Designing a minibinder against thiol:disulfide interchange protein

The target is thiol:disulfide interchange protein, with this sequence: MRTLTSSAVLALSLLSAASLVNAQPWVAGEHYRVLDNPVRTASDNGVEVAEVFWYGCPHCYNFKPLAEAWEAEAPDYINYVKLPAALGRSWEPHAYAFYALEAMGELDKVHDALFDALAGERRPLNTPEALADFVAGYGVDAEKFLENYNSFGVRARVQQAQAKIRGARITGTPTMLVDGKYVVSASMAGSHENTLKVVEYLAEKERGGSE

The starting binder is: QAKLSSEEVKKIDEDYEEQMELFEKRYEEIKKKNGGSPKLNKEEKKLMKEFDKFYERYEEKMDKAQ

The two are predicted to dock like this:
Amino acid sequence: MRTLTSSAVLALSLLSAASLVNAQPWVAGEHYRVLDNPVRTASDNGVEVAEVFWYGCPHCYNFKPLAEAWEAEAPDYINYVKLPAALGRSWEPHAYAFYALEAMGELDKVHDALFDALAGERRPLNTPEALADFVAGYGVDAEKFLENYNSFGVRARVQQAQAKIRGARITGTPTMLVDGKYVVSASMAGSHENTLKVVEYLAEKERGGSE
Amino acid sequence: QAKLSSEEVKKIDEDYEEQMELFEKRYEEIKKKNGGSPKLNKEEKKLMKEFDKFYERYEEKMDKAQ
């Protein structure tokens, strides 16, 4: 009795593994946009993932719990950054408020509440005084908020954020800017969930070039 | 509009970053003199006017980069 050789079984197994390699579900120009002129990132190492948002944006508000869950589970090479957009004049106070609260170390107290008020309840809060009164309800010093709101430091941060958004030719929110090179939105990716899958794909691709 | 080369765009961005570092350094020196307060004073108002002029010029250059 001759035994059968194991070589045929091993060859079939290798062919099956090879057929699964290199699946690339995300297509440049369809699911994400590649910038001709990359914008500068603040990150020294890793991959910067920037969320371009507005507190009054309904799509941003719906995206928020997904983005937060994604960020919480993100690997250490991801540098998650939030960029408040001022695509219209009425958005400007909200972008200033974001950086004023960040400068005070008070952002975590108020960030969710600003989304709830502006996008959820449709309160405009479109003056520095209205925003100061609002943040005071969360234990933030209103006078110090206004001082930071009007500071050079906050103005510089707002202008830098708008320069990145403009350089990336971003005209809507929410939009993800990956490593200053790629632009992803739900309209391109097909859903908010797919947006984050495309972001993860692009960030992993850039990981090898960021060292 | 005249379109800038990629080398010209890169130079504009390098000049921007250099100037931003200088503005930030001046701002920190002013804050050090006034005890770290974010409250505007005469020196900060002057710095802000210079920054606004710089930023307007930068935006004009970047509009041509398209």

All structures and binding effects here are computed, and would need experiments to confirm them.

Round 1 tries M20->F in the binder's first helix. If it goes ahead, the starting design is predicted to be far outperformed. Methionine rests against target Q160, while phenylalanine reaches both Q160 and A156, so the ring probably covers this part of the target helix more fully. Elsewhere, binder E17 gains a hydrogen bond to target Q160, and binder D52 and Y58 settle against target R155 and A163, respectively. This variant becomes the current lead.

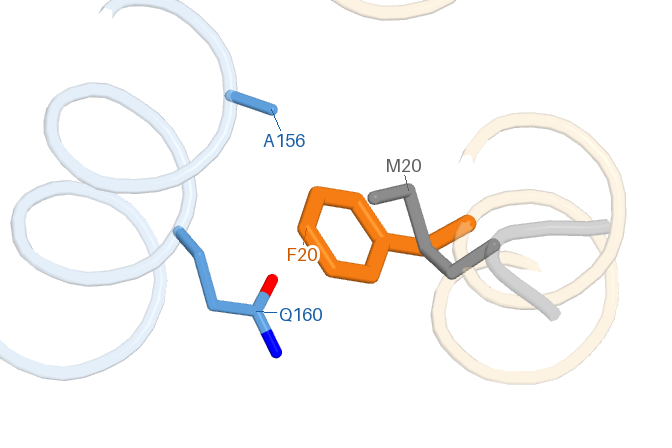
M20->F beside target A156 and Q160, with the old side chain gray, the new one orange and target residues blue. Throughout, dashed lines are the polar contacts of just the one model drawn; the text follows the consensus of the predictions, so the two can differ.

Owing to F51->I in round 2, the complex is predicted to weaken greatly. F51, in the binder's second helix, lies against target F152, A156 and Q159. With isoleucine, the binder cannot be placed reliably on the target. A shorter side chain that branches near the backbone may be unable to span this patch. F51 stays.

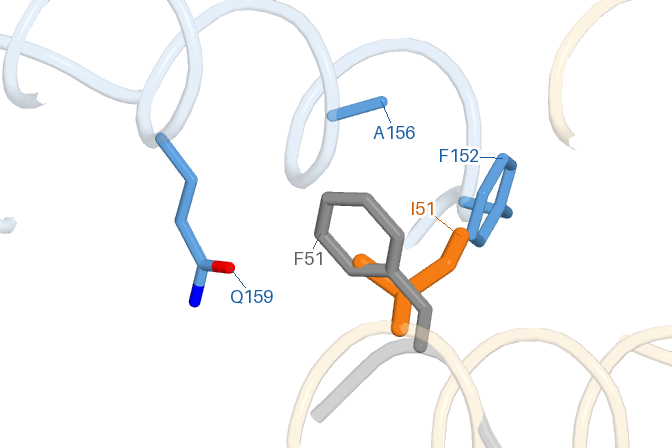
F51->I laid onto the earlier design's pose, with target F152, A156 and Q159.

Round 3 examines Y58->V, also in the second helix. Predicted binding is sharply diminished by it. The tyrosine leans on target A163, whereas the valine variant has no dependable bound arrangement. Alanine projects very little from its helix, so the binder may need a long side chain to meet it. Y58 is kept.

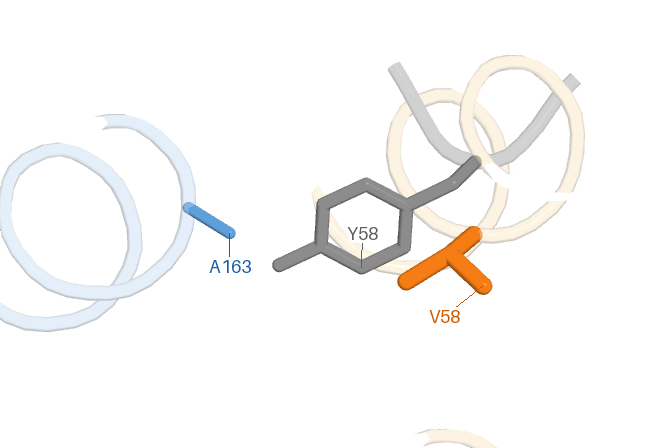
Y58->V with target A163.

If round 4's K39->E goes ahead, the current lead is expected to remain the better binder. K39, in the loop between the binder's helices, touches target E147. Glutamate makes no lasting contact, and the binder adopts a different pose. Repulsion between the new negative charge and target E147 is a plausible cause. The mutation is dropped.

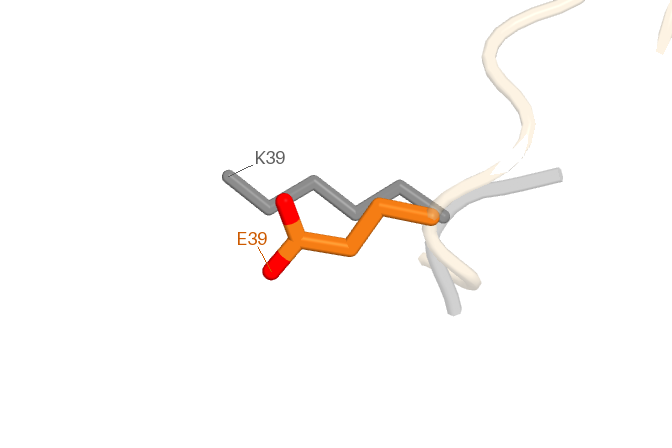
K39->E with the old binder laid onto the new pose and no target residue close enough to draw.

In round 5, owing to E17->L in the first helix, the modelled complex weakens. Glutamate lies along target R40 and hydrogen-bonds to target Q160. Leucine keeps the R40 contact, but its side chain cannot form that bond, and binder E44 also loses its packing and backbone hydrogen bond with target F152. A purely nonpolar group may be a poor match for arginine and glutamine neighbours. The lead is unchanged.

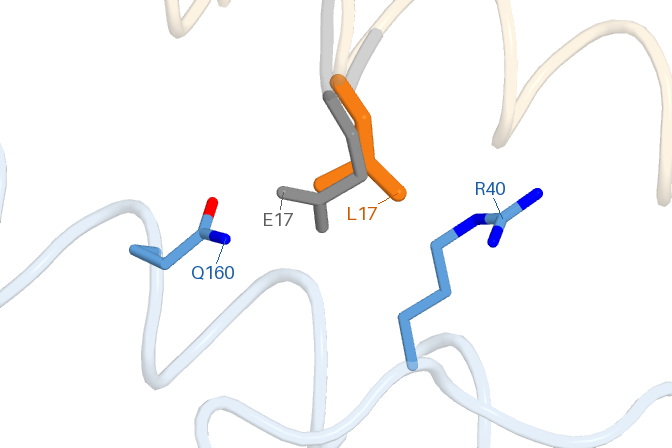
E17->L with target R40 and Q160.

Round 6 looks at F20->H. Computed binding is greatly reduced by it. Histidine still meets target A156 and Q160, but hydrogen bonds are lost from binder Y16 to target Q160 and from binder Y27 to the backbone of target G153. The smaller, more polar ring probably makes a poorer cover for the alanine methyl group, even though it touches the same residues. F20 stays.

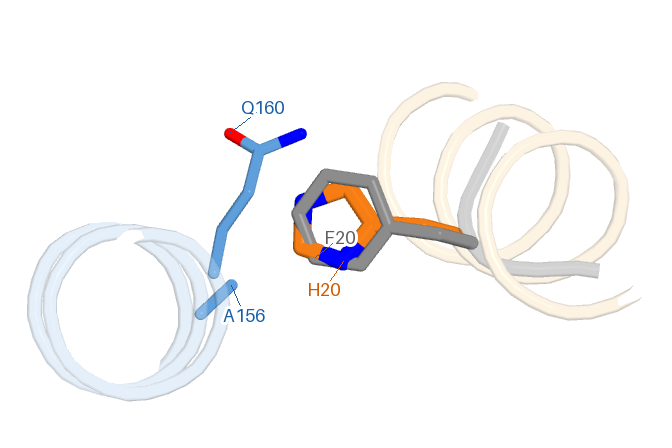
F20->H with target A156 and Q160.

If E17->D goes ahead in round 7, the current lead is predicted to be roughly matched. Aspartate keeps the negative charge and the contact with target R40, but this shorter side chain gives up the hydrogen bond to target Q160. That bond thus seems dispensable, and its loss alone is unlikely to explain the leucine result. The mutation is not carried forward.

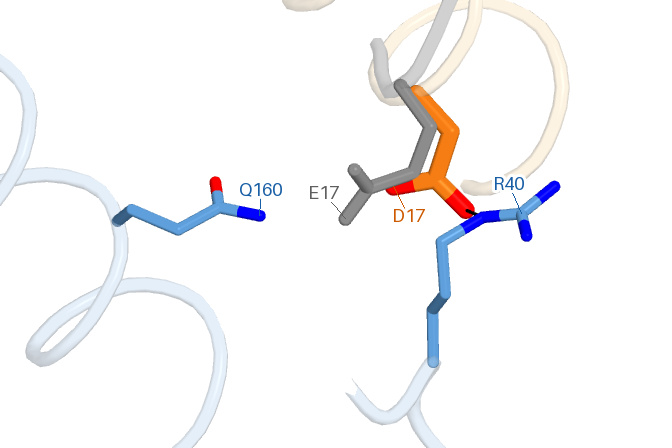
E17->D with target R40 and Q160.

Owing to round 8's Y27->A, in the first helix, the complex is expected to weaken. Tyrosine covers target F152 and G153 and hydrogen-bonds to the G153 backbone. Alanine retains only the F152 contact, and binder E44 loses its interactions with that same residue. Glycine leaves the target backbone exposed, which likely suits a long side chain with a polar tip. Y27 is retained.

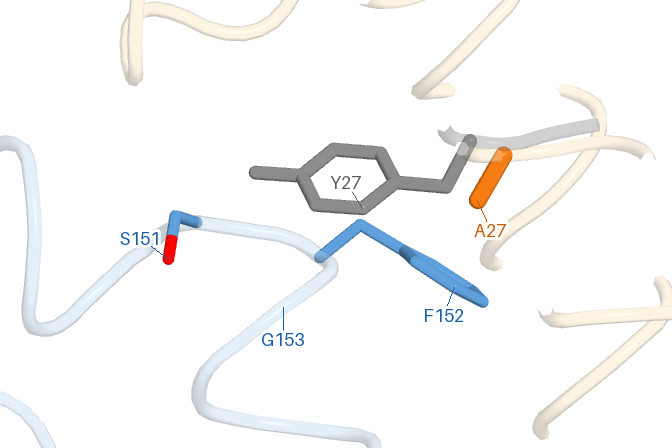
Y27->A with target S151, F152 and G153.

Round 9 examines E17->N. Predicted binding is enhanced by it. Like aspartate, asparagine sits against target R40 without glutamate's hydrogen bond to target Q160, so the contacts do not explain the gain. Taken together, the variants suggest that this position favors a short polar side chain and has no need of a charge. The N17 design becomes the current lead.

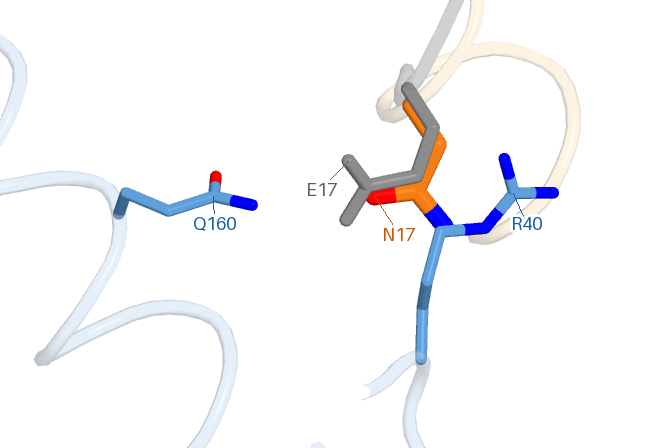
E17->N with target R40 and Q160.

If round 10's Y58->I goes ahead, the current lead is predicted to be much the better binder. Where tyrosine contacts target A163, isoleucine leaves the binder with no trustworthy placement, just as valine does. A little more nonpolar bulk is apparently no substitute for tyrosine, though these rounds cannot separate the value of its ring from that of its hydroxyl. Y58 stays.

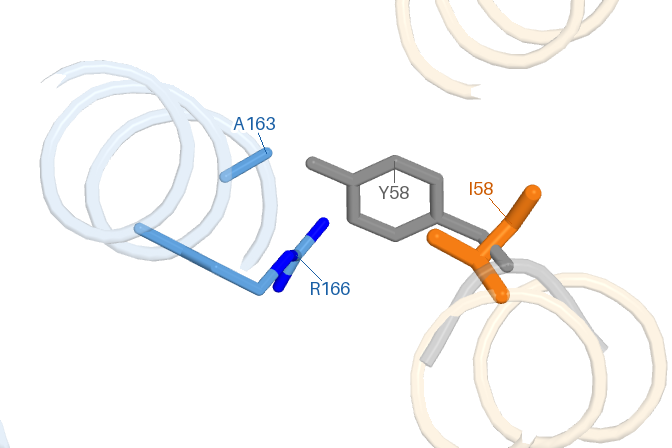
Y58->I with target A163 and R166.

In round 11, owing to M48->I in the second helix, the computed complex weakens. Both side chains press against target F152 and R155, but other contacts disappear: the hydrogen bond from the binder's S6 backbone to target N37, the one from binder Y27 to target G153, and the contact of binder K39 with target E147. The branched isoleucine may seat the binder less well than flexible methionine does. M48 is kept.

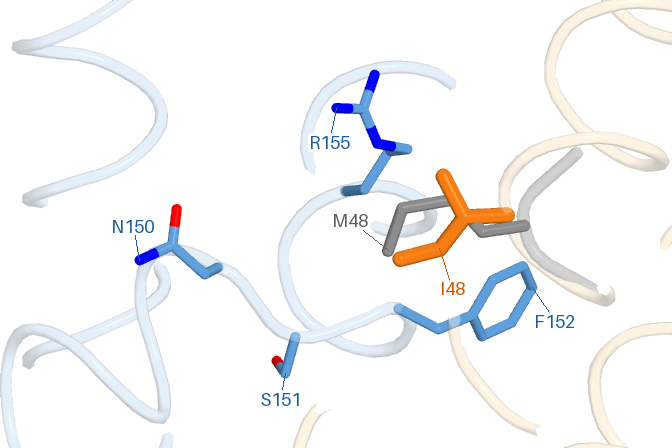
M48->I with target N150, S151, F152 and R155.

Round 12 tests M48->S at the same position. Modelled binding is severely diminished by it. Serine only grazes target F152 and R155, and the binder's S6 backbone again loses its hydrogen bond to target N37. A new salt bridge between binder E59 and target R166 does not compensate. Alongside the isoleucine result, this suggests that the site needs both nonpolar bulk and reach. The mutation is discarded.

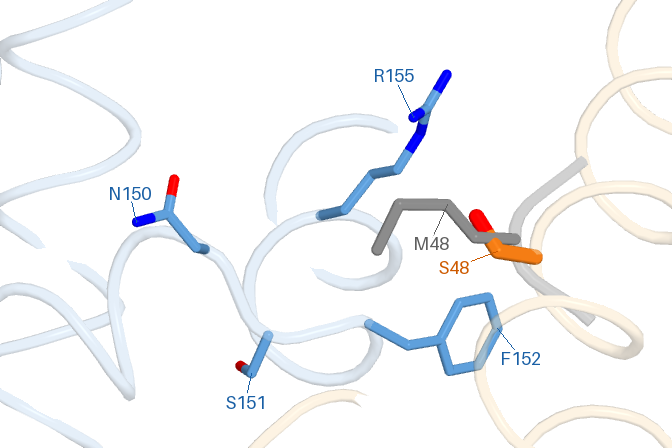
M48->S with target N150, S151, F152 and R155.

If F51->M goes ahead in round 13, the current lead is expected to be about equalled. Methionine keeps the ring's contacts with target F152, A156 and Q159 and adds R155. Binder L40 gains contact with target F152, and binder D52 a hydrogen bond to target Q159. In exchange, binder F23 and K39 part from target F152 and E147, respectively, and binder Y27 loses its bond to target G153. Since methionine serves where isoleucine does not, reach and shape seem to matter more here than aromaticity. The lead keeps F51.

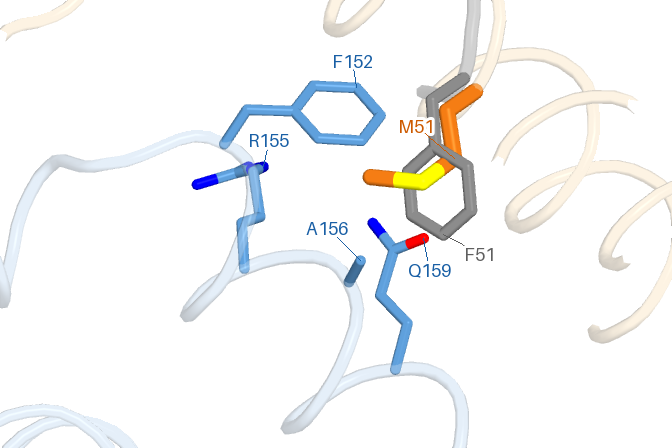
F51->M with target F152, R155, A156 and Q159.

Owing to the loop mutation L40->I in round 14, the complex is predicted to weaken. Leucine only brushes target N150 and F152, while isoleucine makes firmer contact with N150. However, binder P38 and K39 come away from target N148 and E147, respectively, and the bond from binder Y27 to target G153 is lost. Moving the branch closer to the backbone may reshape the loop at its neighbours' expense. L40 stays.

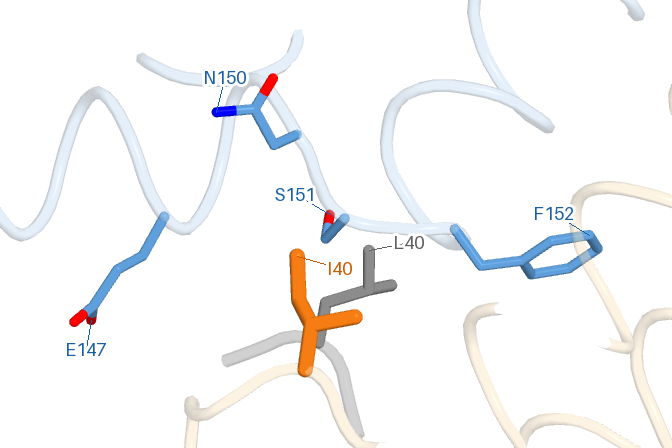
L40->I with target E147, N150, S151 and F152.

Round 15 examines F20->Y. Predicted binding falls steeply with it. Phenylalanine lies over target A156 and Q160, but tyrosine instead meets target F152 and hydrogen-bonds to the G153 backbone, with the binder in a different pose. The original site probably has no room or no partner for the added hydroxyl. As with histidine, a more polar ring seems ill suited, and F20 is retained.

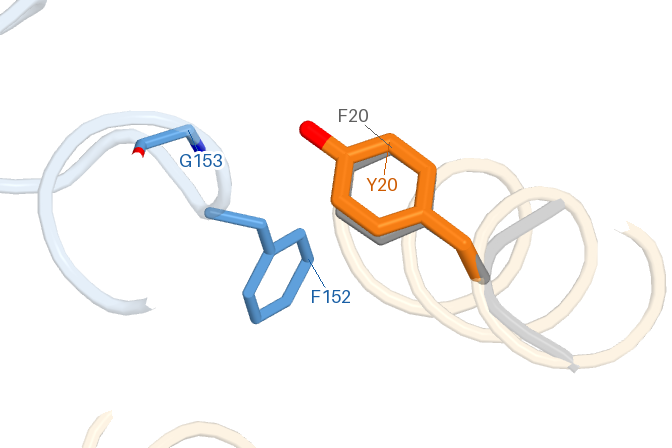
F20->Y with target F152 and G153, the old binder laid onto the new pose.

If round 16's E21->D goes ahead in the first helix, the current lead is predicted to be outperformed. Both acids form a salt bridge with target R40, and the other change is that binder F23 loses contact with target F152. The contacts offer no clear reason for the gain, although a shorter side chain may give up less freedom in making the same bridge. The D21 design becomes the current lead.

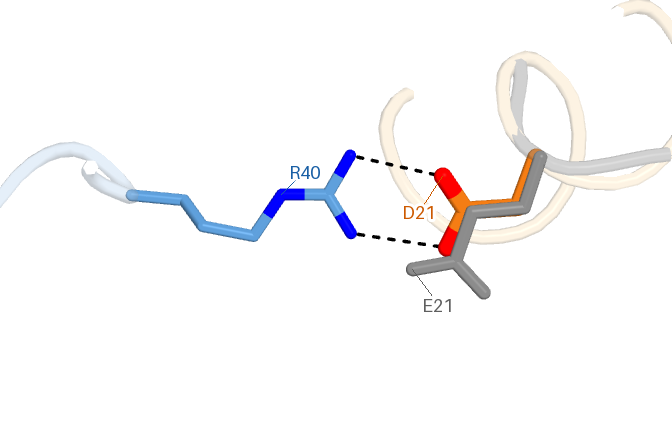
E21->D with target R40.

With Q66->D at the binder's C-terminus in round 17, the modelled complex stays about as strong as before. Glutamine skims target R166 and R169, while aspartate forms a salt bridge with R166. An ion pair at a chain end that is probably mobile and exposed to water may add little. The mutation is not adopted.

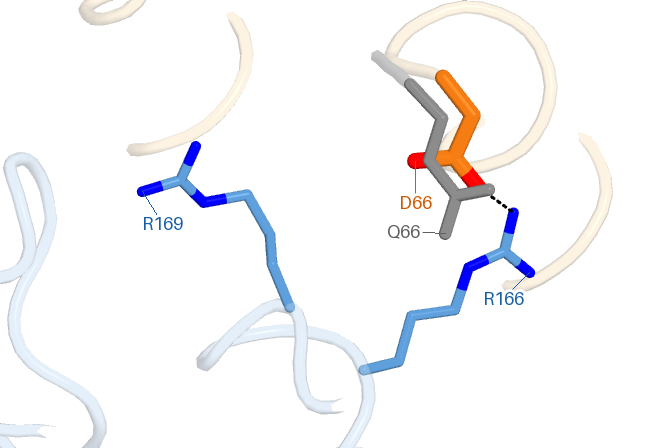
Q66->D with target R166 and R169.

Round 18 considers S6->K, early in the first helix. Predicted binding is essentially unaffected by it. Serine hydrogen-bonds to target N37 through both backbone and side chain. Lysine keeps the backbone bond and trades the other for contact with target D36, which appears to be an even exchange. S6 stays.

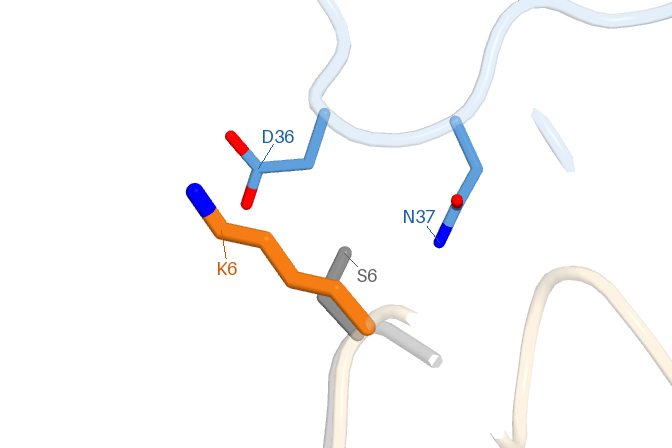
S6->K with target D36 and N37.

The best design overall carries E17->N, M20->F and E21->D. Its interface is modelled with confidence, and it is predicted to bind far better than the starting design. Its sequence is: QAKLSSEEVKKIDEDYNEQFDLFEKRYEEIKKKNGGSPKLNKEEKKLMKEFDKFYERYEEKMDKAQ

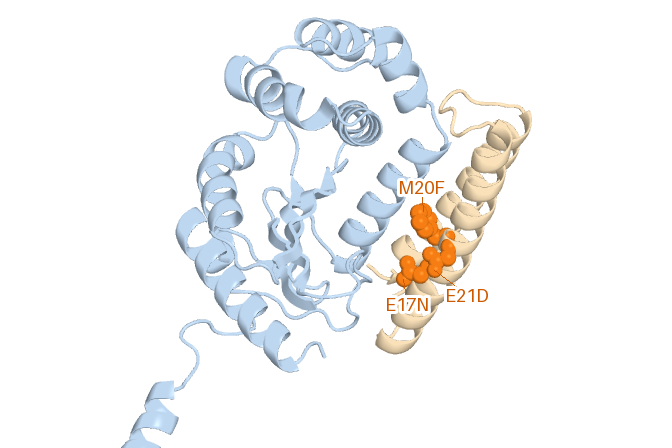
The whole final complex, with the target pale blue, the binder pale orange and the side chains that differ from the start as orange spheres.

The predictions favor a binder that covers the target helix from F152 to A163 with large side chains. Binder position 20 does best with phenylalanine over target A156 and Q160. Position 51 takes phenylalanine or methionine across target F152, A156 and Q159, and position 48 prefers methionine against target F152 and R155. Tyrosines at binder positions 27 and 58 reach the small target residues G153 and A163, and in the final model both hydrogen-bond to the backbone there.

Around this core, the predictions favor short polar residues facing target R40, with asparagine at binder position 17 and aspartate at 21. They also favor keeping K39 and L40 in the binder loop that runs past target E147, N148 and N150. Binder D52 and D63 form salt bridges with target R155 and R166, though no round tests their worth, and the mutations tried at binder positions 6 and 66 make little difference.

The changes to avoid, by these predictions, are small or beta-branched replacements for the binder's large core side chains, a polar ring at position 20, leucine at 17, isoleucine at 40 and an acid at 39, opposite target E147.